Scientist: The target is the HTH cro/C1-type domain-containing protein from Tetragenococcus.

Target sequence: MSFEDKDFIIRQIKQLAEGIGQFLSLQSVKELIHYDNAEKDLVSDAEIEAILLMHSVRKIQQDNNLTDETVSEELGVNQDDLASLENAEKVPTPDELVSLRNFVNNV

Starting antibody Fv, numbered sequentially along each chain: VH: EVQLVQSGAEVKKPGESLKISCRGSGYTFTDYGIGWVRQMPGKGLEWMGIILPGIDYTRYSPSFQGQVTISADKSINTAYLQWSSLKASDTAMYYCARHSYDVLVGANYYDYWGQGTLVTVSS VL: DIQMTQSPSSLSASVGDRVTITCRASQSIGSSLNWYQQKPGKTPKLLIYAASYLQSGVPSRFSGSGSGTDFTLTISSLQPEDFATYYCQQTYNSLTISFGQGTKVEIK

Predicted structure:
Amino acid sequence: MSFEDKDFIIRQIKQLAEGIGQFLSLQSVKELIHYDNAEKDLVSDAEIEAILLMHSVRKIQQDNNLTDETVSEELGVNQDDLASLENAEKVPTPDELVSLRNFVNNV
Amino acid sequence: EVQLVQSGAEVKKPGESLKISCRGSGYTFTDYGIGWVRQMPGKGLEWMGIILPGIDYTRYSPSFQGQVTISADKSINTAYLQWSSLKASDTAMYYCARHSYDVLVGANYYDYWGQGTLVTVSS
Amino acid sequence: DIQMTQSPSSLSASVGDRVTITCRASQSIGSSLNWYQQKPGKTPKLLIYAASYLQSGVPSRFSGSGSGTDFTLTISSLQPEDFATYYCQQTYNSLTISFGQGTKVEIK
């Protein structure tokens, strides 16, 4: 597995999020980036969702002038873990996904 | 308040062209999809296709592929449905609807609907 | 394509009756099913999303259930204002949506 292959998939997901954000279902995102069985070994469904949610978190942070500390406290996730989730360097826990979803839904 | 306002009713003859509109307001137009739904007189709802204006992407139902054109103008927050040559069988009510995704439950649906545009095609 | 089959196509019931409408998908769609109400001459209205979640402002007599291929909309005690046509909608992929053919509910 190449770091360049994984990085390319992550960039495609982030570029898609810029255009329509997280307002698409996971199945739609996977179809638009031509995601298949080979690519699921590089970036899992949970990791894709975390990338999409973190894009929305960063947009909310920017739009409301929130500090990194405030975002970390509101989510209950330290800053290093947030950065790892943003780049698919960490598989999200179920609790982390719930926290991300709640944060995005409440703003 | 989110609103979708459609252009007015049309009375046309077979062979004429037509472009009807759906203007969105009260939300960021490029963050959502716009779907088009046909309802023939006395019949059910038929999904025609969707446009994602934020990424300039359009998908048609197989039943409508090649029959209509779906487009959008992001500068005026408007989606369009158009025919190059109308048929009598195109007589129907046409709805636009906003595609929304609820991230909390992982669900998507059409939450806001235009008022509909009645298109009548007759000799 | 995912085909949605509703039954019955129409029914008549009395005020106070329990009404059940079913929807079957041609393949598993998980819980990606919505229910819409359309009163005569009116725009469709979302009632239920994700099989069982009630949209804001919808009376609690409406409920939805099911997953996979078989889904049910239930009206626990039919009211005069529930005279309408009901549509299921699969949204397994938001880029390839389909509706059921509708169930018309008439009050005796």
């Amino acid at each position: 597995m190449s770091f360049e292959d994984k990085d390319f998939i992550i960039r495609q997901i982030k570029q898609l999020a810029e255009g329509i954000g997280q307002f698409l279902s996971l199945q739609s995102v996977k179809e638009l980036i031509h995601y298949d069985n080979a690519e699921k070994d590089l970036v899992s469904d949970a990791e894709i969702e975390a990338i999409l949610l973190m894009h929305s978190v960063r947009k909310i942070q920017q739009d409301n002038n929130l500090t990194d500390e405030t975002v970390s406290e509101e989510l209950g996730v330290n800053q290093d873990d947030l950065a790892s989730l943003e780049n698919a360097e960490k598989v999200p826990t179920p609790d982390e996904l719930v926290s991300l979803r709640n944060f995005v839904n409440n703003v | 308040e989110v609103q979708l306002v459609q252009s007015g009713a049309e009375v046309k003859k077979p062979g004429e062209s037509l472009k009807i509109s759906c203007r969105g307001s009260g939300y960021t137009f490029t963050d959502y999809g716009i779907g088009w739904v046909r309802q023939m007189p006395g019949k059910g709802l038929e999904w025609m296709g969707i446009i994602l204006p934020g990424i300039d992407y359009t998908r048609y139902s197989p039943s409508f592929q090649g029959q209509v054109t779906i487009s959008a103008d992001k500068s005026i927050n408007t989606a369009y449905l158009q025919w190059s040559s109308l048929k009598a069988s195109d007589t129907a009510m046409y709805y636009c609807a906003r595609h929304s995704y609820d991230v909390l439950v992982g669900a998507n649906y059409y939450d806001y609907w235009g008022q509909g545009t009645l298109v009548t095609v007759s000799s | 394509d995912i085909q949605m089959t509703q039954s019955p196509s129409s029914l008549s019931a009395s005020v106070g009756d329990r009404v059940t409408i079913t929807c079957r998908a041609s393949q598993s769609i998980g819980s990606s099913l919505n229910w819409y109400q359309q009163k005569p001459g009116k725009t469709p209205k979302l009632l239920i999303y994700a099989a069982s979640y009630l949209q804001s402002g919808v009376p609690s007599r409406f409920s939805g259930s099911g997953s996979g291929t078989d889904f049910t909309l239930t009206i626990s005690s039919l009211q005069p204002e529930d005279f309408a046509t009901y549509y299921c909608q699969q949204t397994y992929n938001s880029l390839t949506i389909s509706f059921g053919q509708g169930t018309k509910v008439e009050i005796k």

Colleague: Every structure and outcome here is computed, and none of these binders has been made or tested.

Scientist: What does heavy-chain D31L do?

Colleague: It is predicted to be damaging. Asp31, in CDR-H1, rests against target Phe23. Leucine might seem a natural partner for that ring, but the variant has no reliable pose, so contacts cannot explain the loss.

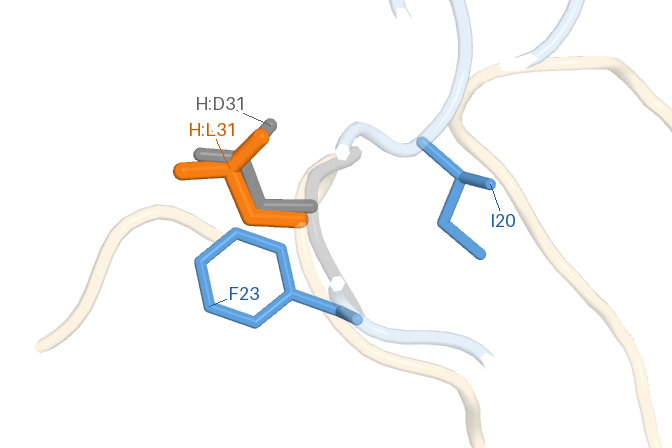
Heavy-chain D31L is overlaid on the earlier pose near target Ile20 and Phe23, with the old side chain gray, the new one orange and target residues blue. Dashes in these pictures mark polar contacts in a single prediction; the text goes by what most predictions agree on, which may be fewer bonds.

Scientist: And heavy-chain Y57P, in CDR-H2?

Colleague: Predicted binding is weaker. Tyr57 lies against target Leu32, while the proline variant cannot be placed with confidence. Proline may cover too little of that leucine, or distort the loop by restricting its backbone.

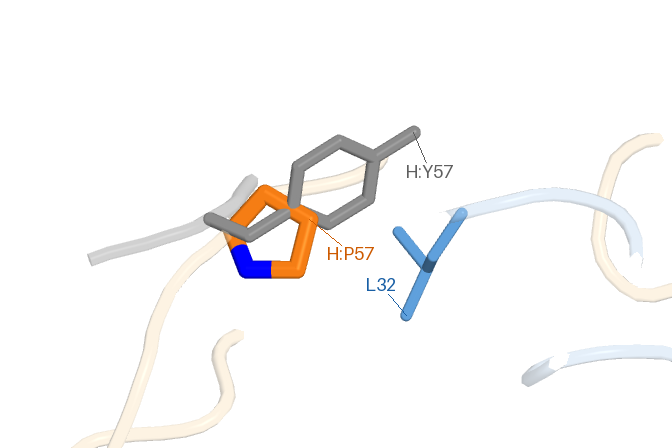
Heavy-chain Y57P is overlaid on the earlier pose beside target Leu32.

Scientist: How does heavy-chain L104F fare?

Colleague: The substitution is predicted to be harmful. Leu104, in CDR-H3, meets target Asn105. A rigid ring may fit that helix surface less well, though this variant's pose is too uncertain to tell.

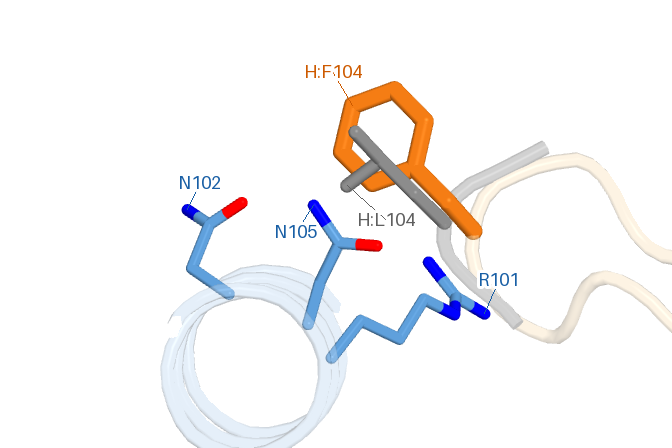
Heavy-chain L104F is overlaid on the earlier pose near target Arg101, Asn102 and Asn105.

Scientist: What about light-chain L95A?

Colleague: This is predicted to be damaging. Leu95, in CDR-L3, contacts target Ser28 and Leu32. Alanine probably cannot reach far enough to bury them, but there is no dependable pose to confirm it.

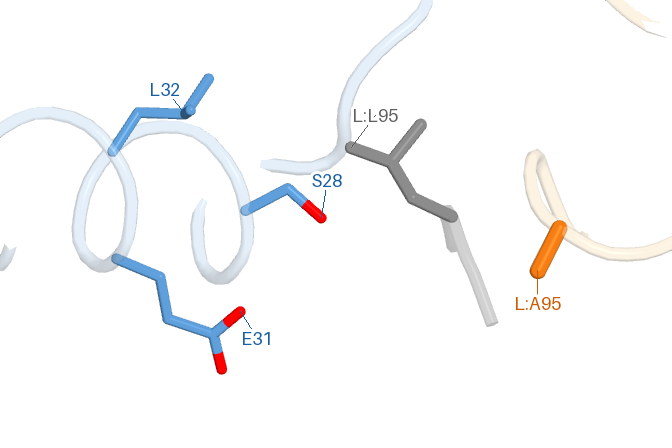
Light-chain L95A is shown with target Ser28, Glu31 and Leu32.

Scientist: What happens with heavy-chain H99A?

Colleague: It is predicted to be advantageous, and the variant becomes the incumbent. His99, in CDR-H3, only grazes target Phe23, whereas alanine sits against it. Heavy-chain Ile55 also gains contact with target Ile20. Removing a polar ring may let this hydrophobic patch settle against the antibody.

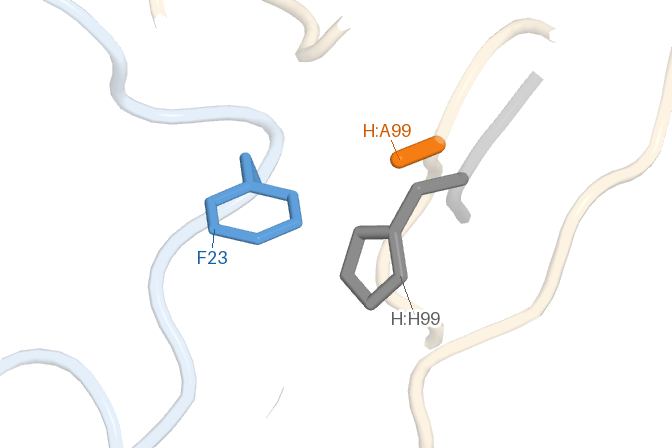
Heavy-chain H99A is shown beside target Phe23.

Scientist: And heavy-chain G106D, in the same loop?

Colleague: Predicted binding is much stronger, so Asp106 joins Ala99 in the incumbent. Glycine has no consistent contact, but aspartate nestles against target Ser25 and hydrogen-bonds to the backbone of target Leu26. These residues lie where a loop enters a helix, and a carboxylate plausibly suits the backbone NH groups often exposed at such places.

Heavy-chain Tyr101 also takes up the contact with target Gln22 that heavy-chain Tyr32 loses. Light-chain Asn93 adds packing with target Glu31, while light-chain Leu95 leaves target Ser28.

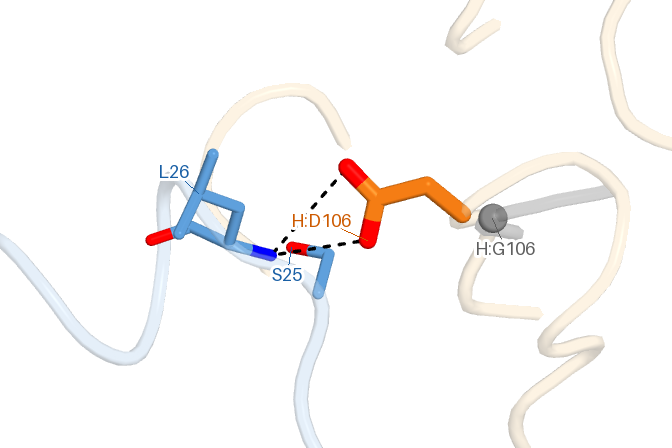
Heavy-chain G106D is shown with target Ser25 and Leu26.

Scientist: What does heavy-chain T30P change?

Colleague: It is predicted to be tolerated, without displacing the incumbent. Threonine and proline both merely brush target Gly19 and Ile20, so this CDR-H1 position probably has little at stake.

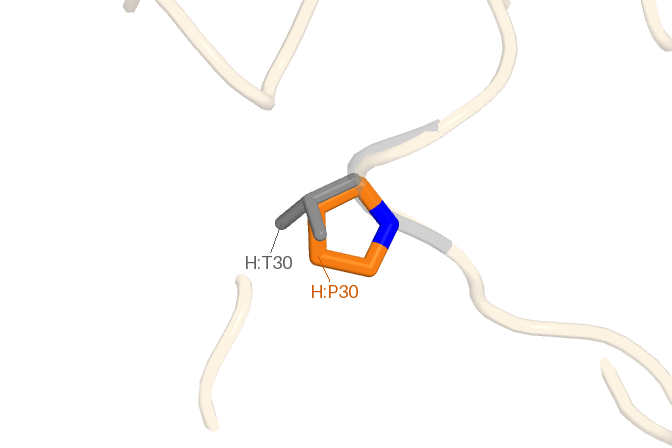
Heavy-chain T30P is shown, with no target residue close enough to draw.

Scientist: How about heavy-chain D106S?

Colleague: That is predicted to be very damaging. Serine gives up both the Ser25 contact and the Leu26 backbone bond on the target, and only skims target Glu49. Heavy-chain Leu52 and Ala99 lose target Phe23, and heavy-chain Tyr101 loses target Gln22, although light-chain Leu95 regains target Ser28. Polarity alone seems insufficient: aspartate's reach and charge probably anchor the loop as neither serine nor glycine can.

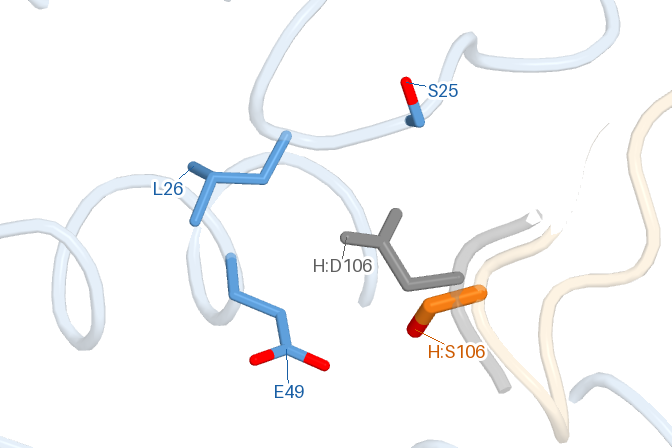
Heavy-chain D106S is shown with target Ser25, Leu26 and Glu49.

Scientist: And light-chain S94Y, in CDR-L3?

Colleague: Predicted binding weakens. Ser94 hydrogen-bonds to target Ser28 through both its backbone and its side chain. Tyrosine keeps the backbone bond and reaches target Leu24, but loses the side-chain bond. The added packing apparently does not repay the loss of a small, well-placed hydroxyl.

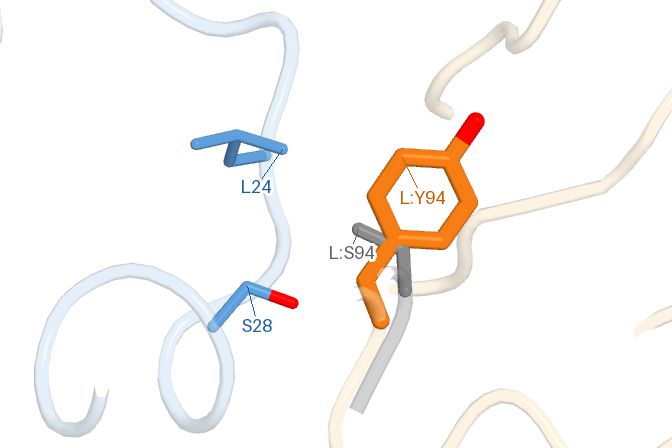
Light-chain S94Y is shown with target Leu24 and Ser28.

Scientist: What comes of heavy-chain A99L?

Colleague: It is predicted to be helpful, and the incumbent now carries Leu99 with Asp106. The contacts do not readily explain why. Alanine lies against target Phe23, while leucine makes only a glancing contact with target Leu24.

Heavy-chain Asp31 gains target Gly21 and Tyr32 regains target Gln22, but heavy-chain Leu52, Tyr101 and Asn108 lose contacts with target Phe23 or Gln22, including a hydrogen bond. Since both alanine and leucine improve on histidine, a nonpolar side chain may help by shaping CDR-H3.

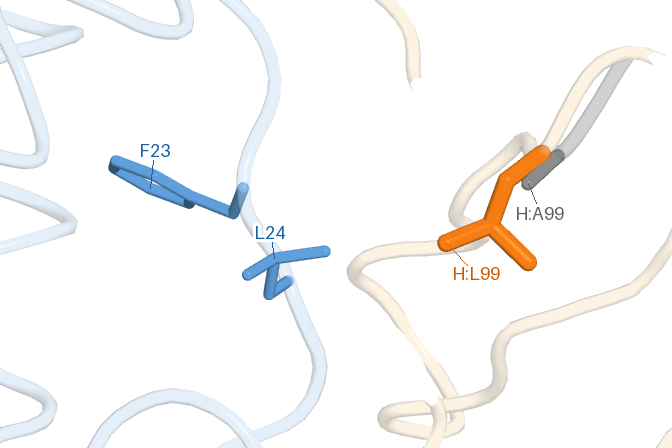
Heavy-chain A99L is shown with target Phe23 and Leu24.

Scientist: What about heavy-chain Y101I, also in CDR-H3?

Colleague: Predicted binding is far weaker. Tyr101 spans target Phe23, Leu24 and Ser25, whereas isoleucine reaches only the first two. Heavy-chain Asp31 and Tyr32 shift from target Gly21 and Gln22 onto Phe23, and CDR-H2 loses target Gly19 while adding contact with Ile20. The broad ring seems to hold this target loop in a way a shorter, branched side chain cannot.

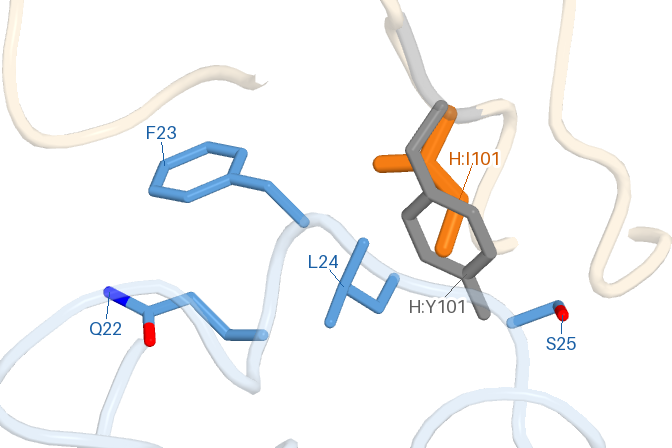
Heavy-chain Y101I is shown with target Gln22, Phe23, Leu24 and Ser25.

Scientist: How does heavy-chain D31Y compare with the incumbent?

Colleague: It is predicted to be harmless, with no real gain. Asp31 now contacts target Gly21 and Gln22. Tyrosine keeps Gly21 and trades Gln22 for target Ile20 and Lys59, apparently an even exchange.

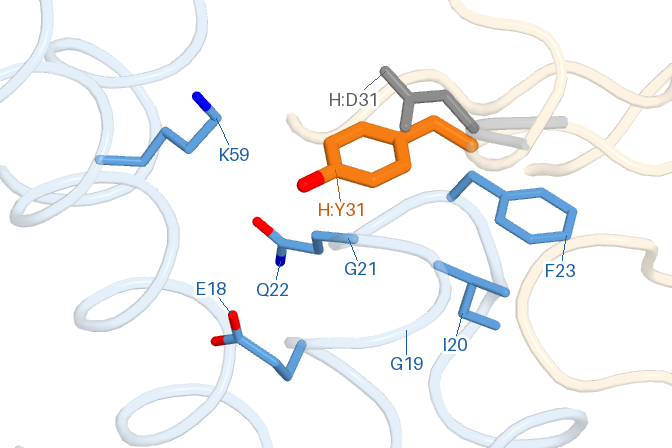
Heavy-chain D31Y is shown with target residues including Ile20, Gly21, Gln22 and Lys59.

Scientist: And heavy-chain D31H?

Colleague: Predicted binding is about the same, so Asp31 stays. Histidine has only faint contact with target Ile20 and Gly21, while heavy-chain Tyr101 picks up target Gln22. The position seems fairly permissive in this incumbent, although leucine is predicted to be harmful in the starting design.

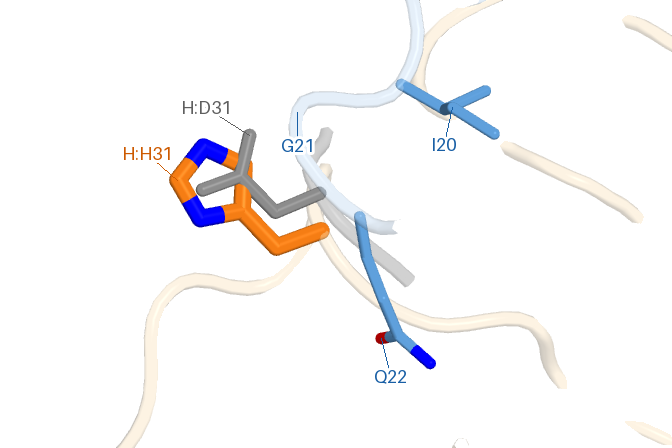
Heavy-chain D31H is shown with target Ile20, Gly21 and Gln22.

Scientist: What does heavy-chain L104F do with Leu99 and Asp106 in place?

Colleague: It is again predicted to be harmful. Leucine contacts target Arg101 and Asn105, while phenylalanine meets Arg101 and Asn102. Heavy-chain Val103 loses target Asn105 as well, and CDR-H1 loses target Gly21 and Gln22. Heavy-chain Tyr101 and Asn108 gain contacts along the target loop, apparently without compensating. The ring may push CDR-H3 out of its fit against the helix.

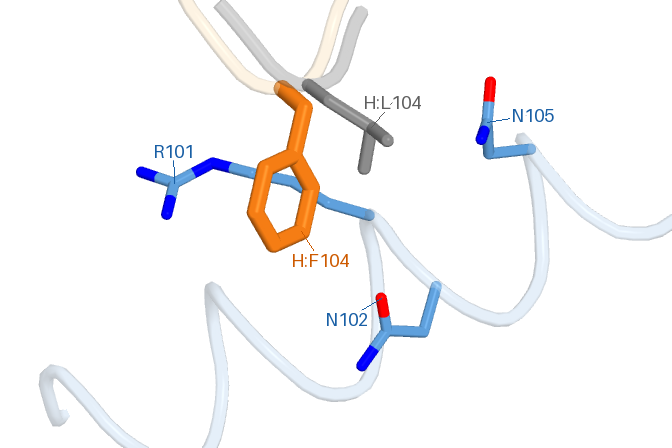
Heavy-chain L104F is shown with target Arg101, Asn102 and Asn105.

Scientist: And heavy-chain Y57L?

Colleague: This substitution is predicted to be tolerated, and the incumbent stands. Leucine covers target Leu32 as tyrosine does, suggesting that hydrophobic contact matters more here than an aromatic ring. The salt bridge between heavy-chain Arg59 and target Glu31 disappears, as do CDR-H1 contacts with target Gly21 and Gln22. New CDR-H3 contacts with target Gln22, Phe23 and Asn102 may offset those losses.

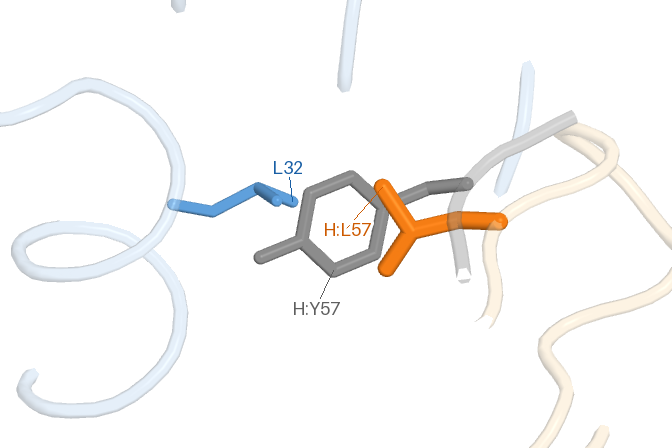
Heavy-chain Y57L is shown beside target Leu32.

Scientist: Which design is best overall?

Colleague: The one carrying heavy-chain H99L/G106D. It has a confidently modelled interface and much stronger predicted binding than the starting design.

Final sequence: VH: EVQLVQSGAEVKKPGESLKISCRGSGYTFTDYGIGWVRQMPGKGLEWMGIILPGIDYTRYSPSFQGQVTISADKSINTAYLQWSSLKASDTAMYYCARLSYDVLVDANYYDYWGQGTLVTVSS VL: DIQMTQSPSSLSASVGDRVTITCRASQSIGSSLNWYQQKPGKTPKLLIYAASYLQSGVPSRFSGSGSGTDFTLTISSLQPEDFATYYCQQTYNSLTISFGQGTKVEIK

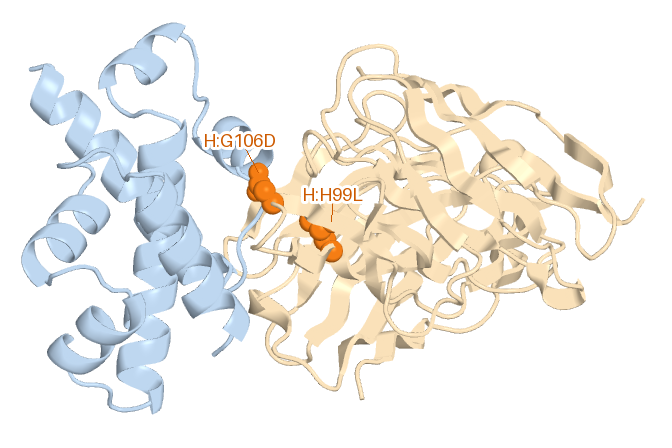
The whole final complex is shown with the target pale blue, the binder pale orange and the side chains that differ from the start as orange spheres.

Scientist: So what does this target want from a binder?

Colleague: The predictions favor a CDR-H3 that grips the target from Phe23 to Leu26. On the heavy chain, that means a broad aromatic side chain at 101, aspartate at 106 for the backbone bond, and a nonpolar residue at 99, with Asn108 hydrogen-bonding to target Ser25. Heavy-chain Leu104 suits target Arg101 and Asn105.

Along the target helix from Ser28 to Leu32, they favor a small hydroxyl at light-chain 94 and substantial hydrophobic side chains at light-chain 95 and heavy-chain 57. Light-chain Asn93 and heavy-chain Arg59 supply polar partners for target Glu31.

Heavy-chain 30 and 31 allow some variation, though leucine at 31 is doubtful. The predictions most strongly disfavor replacing heavy-chain Tyr101 with isoleucine or Asp106 with serine. They also argue against proline at heavy-chain 57, alanine at light-chain 95, and aromatic rings at heavy-chain 104 or light-chain 94.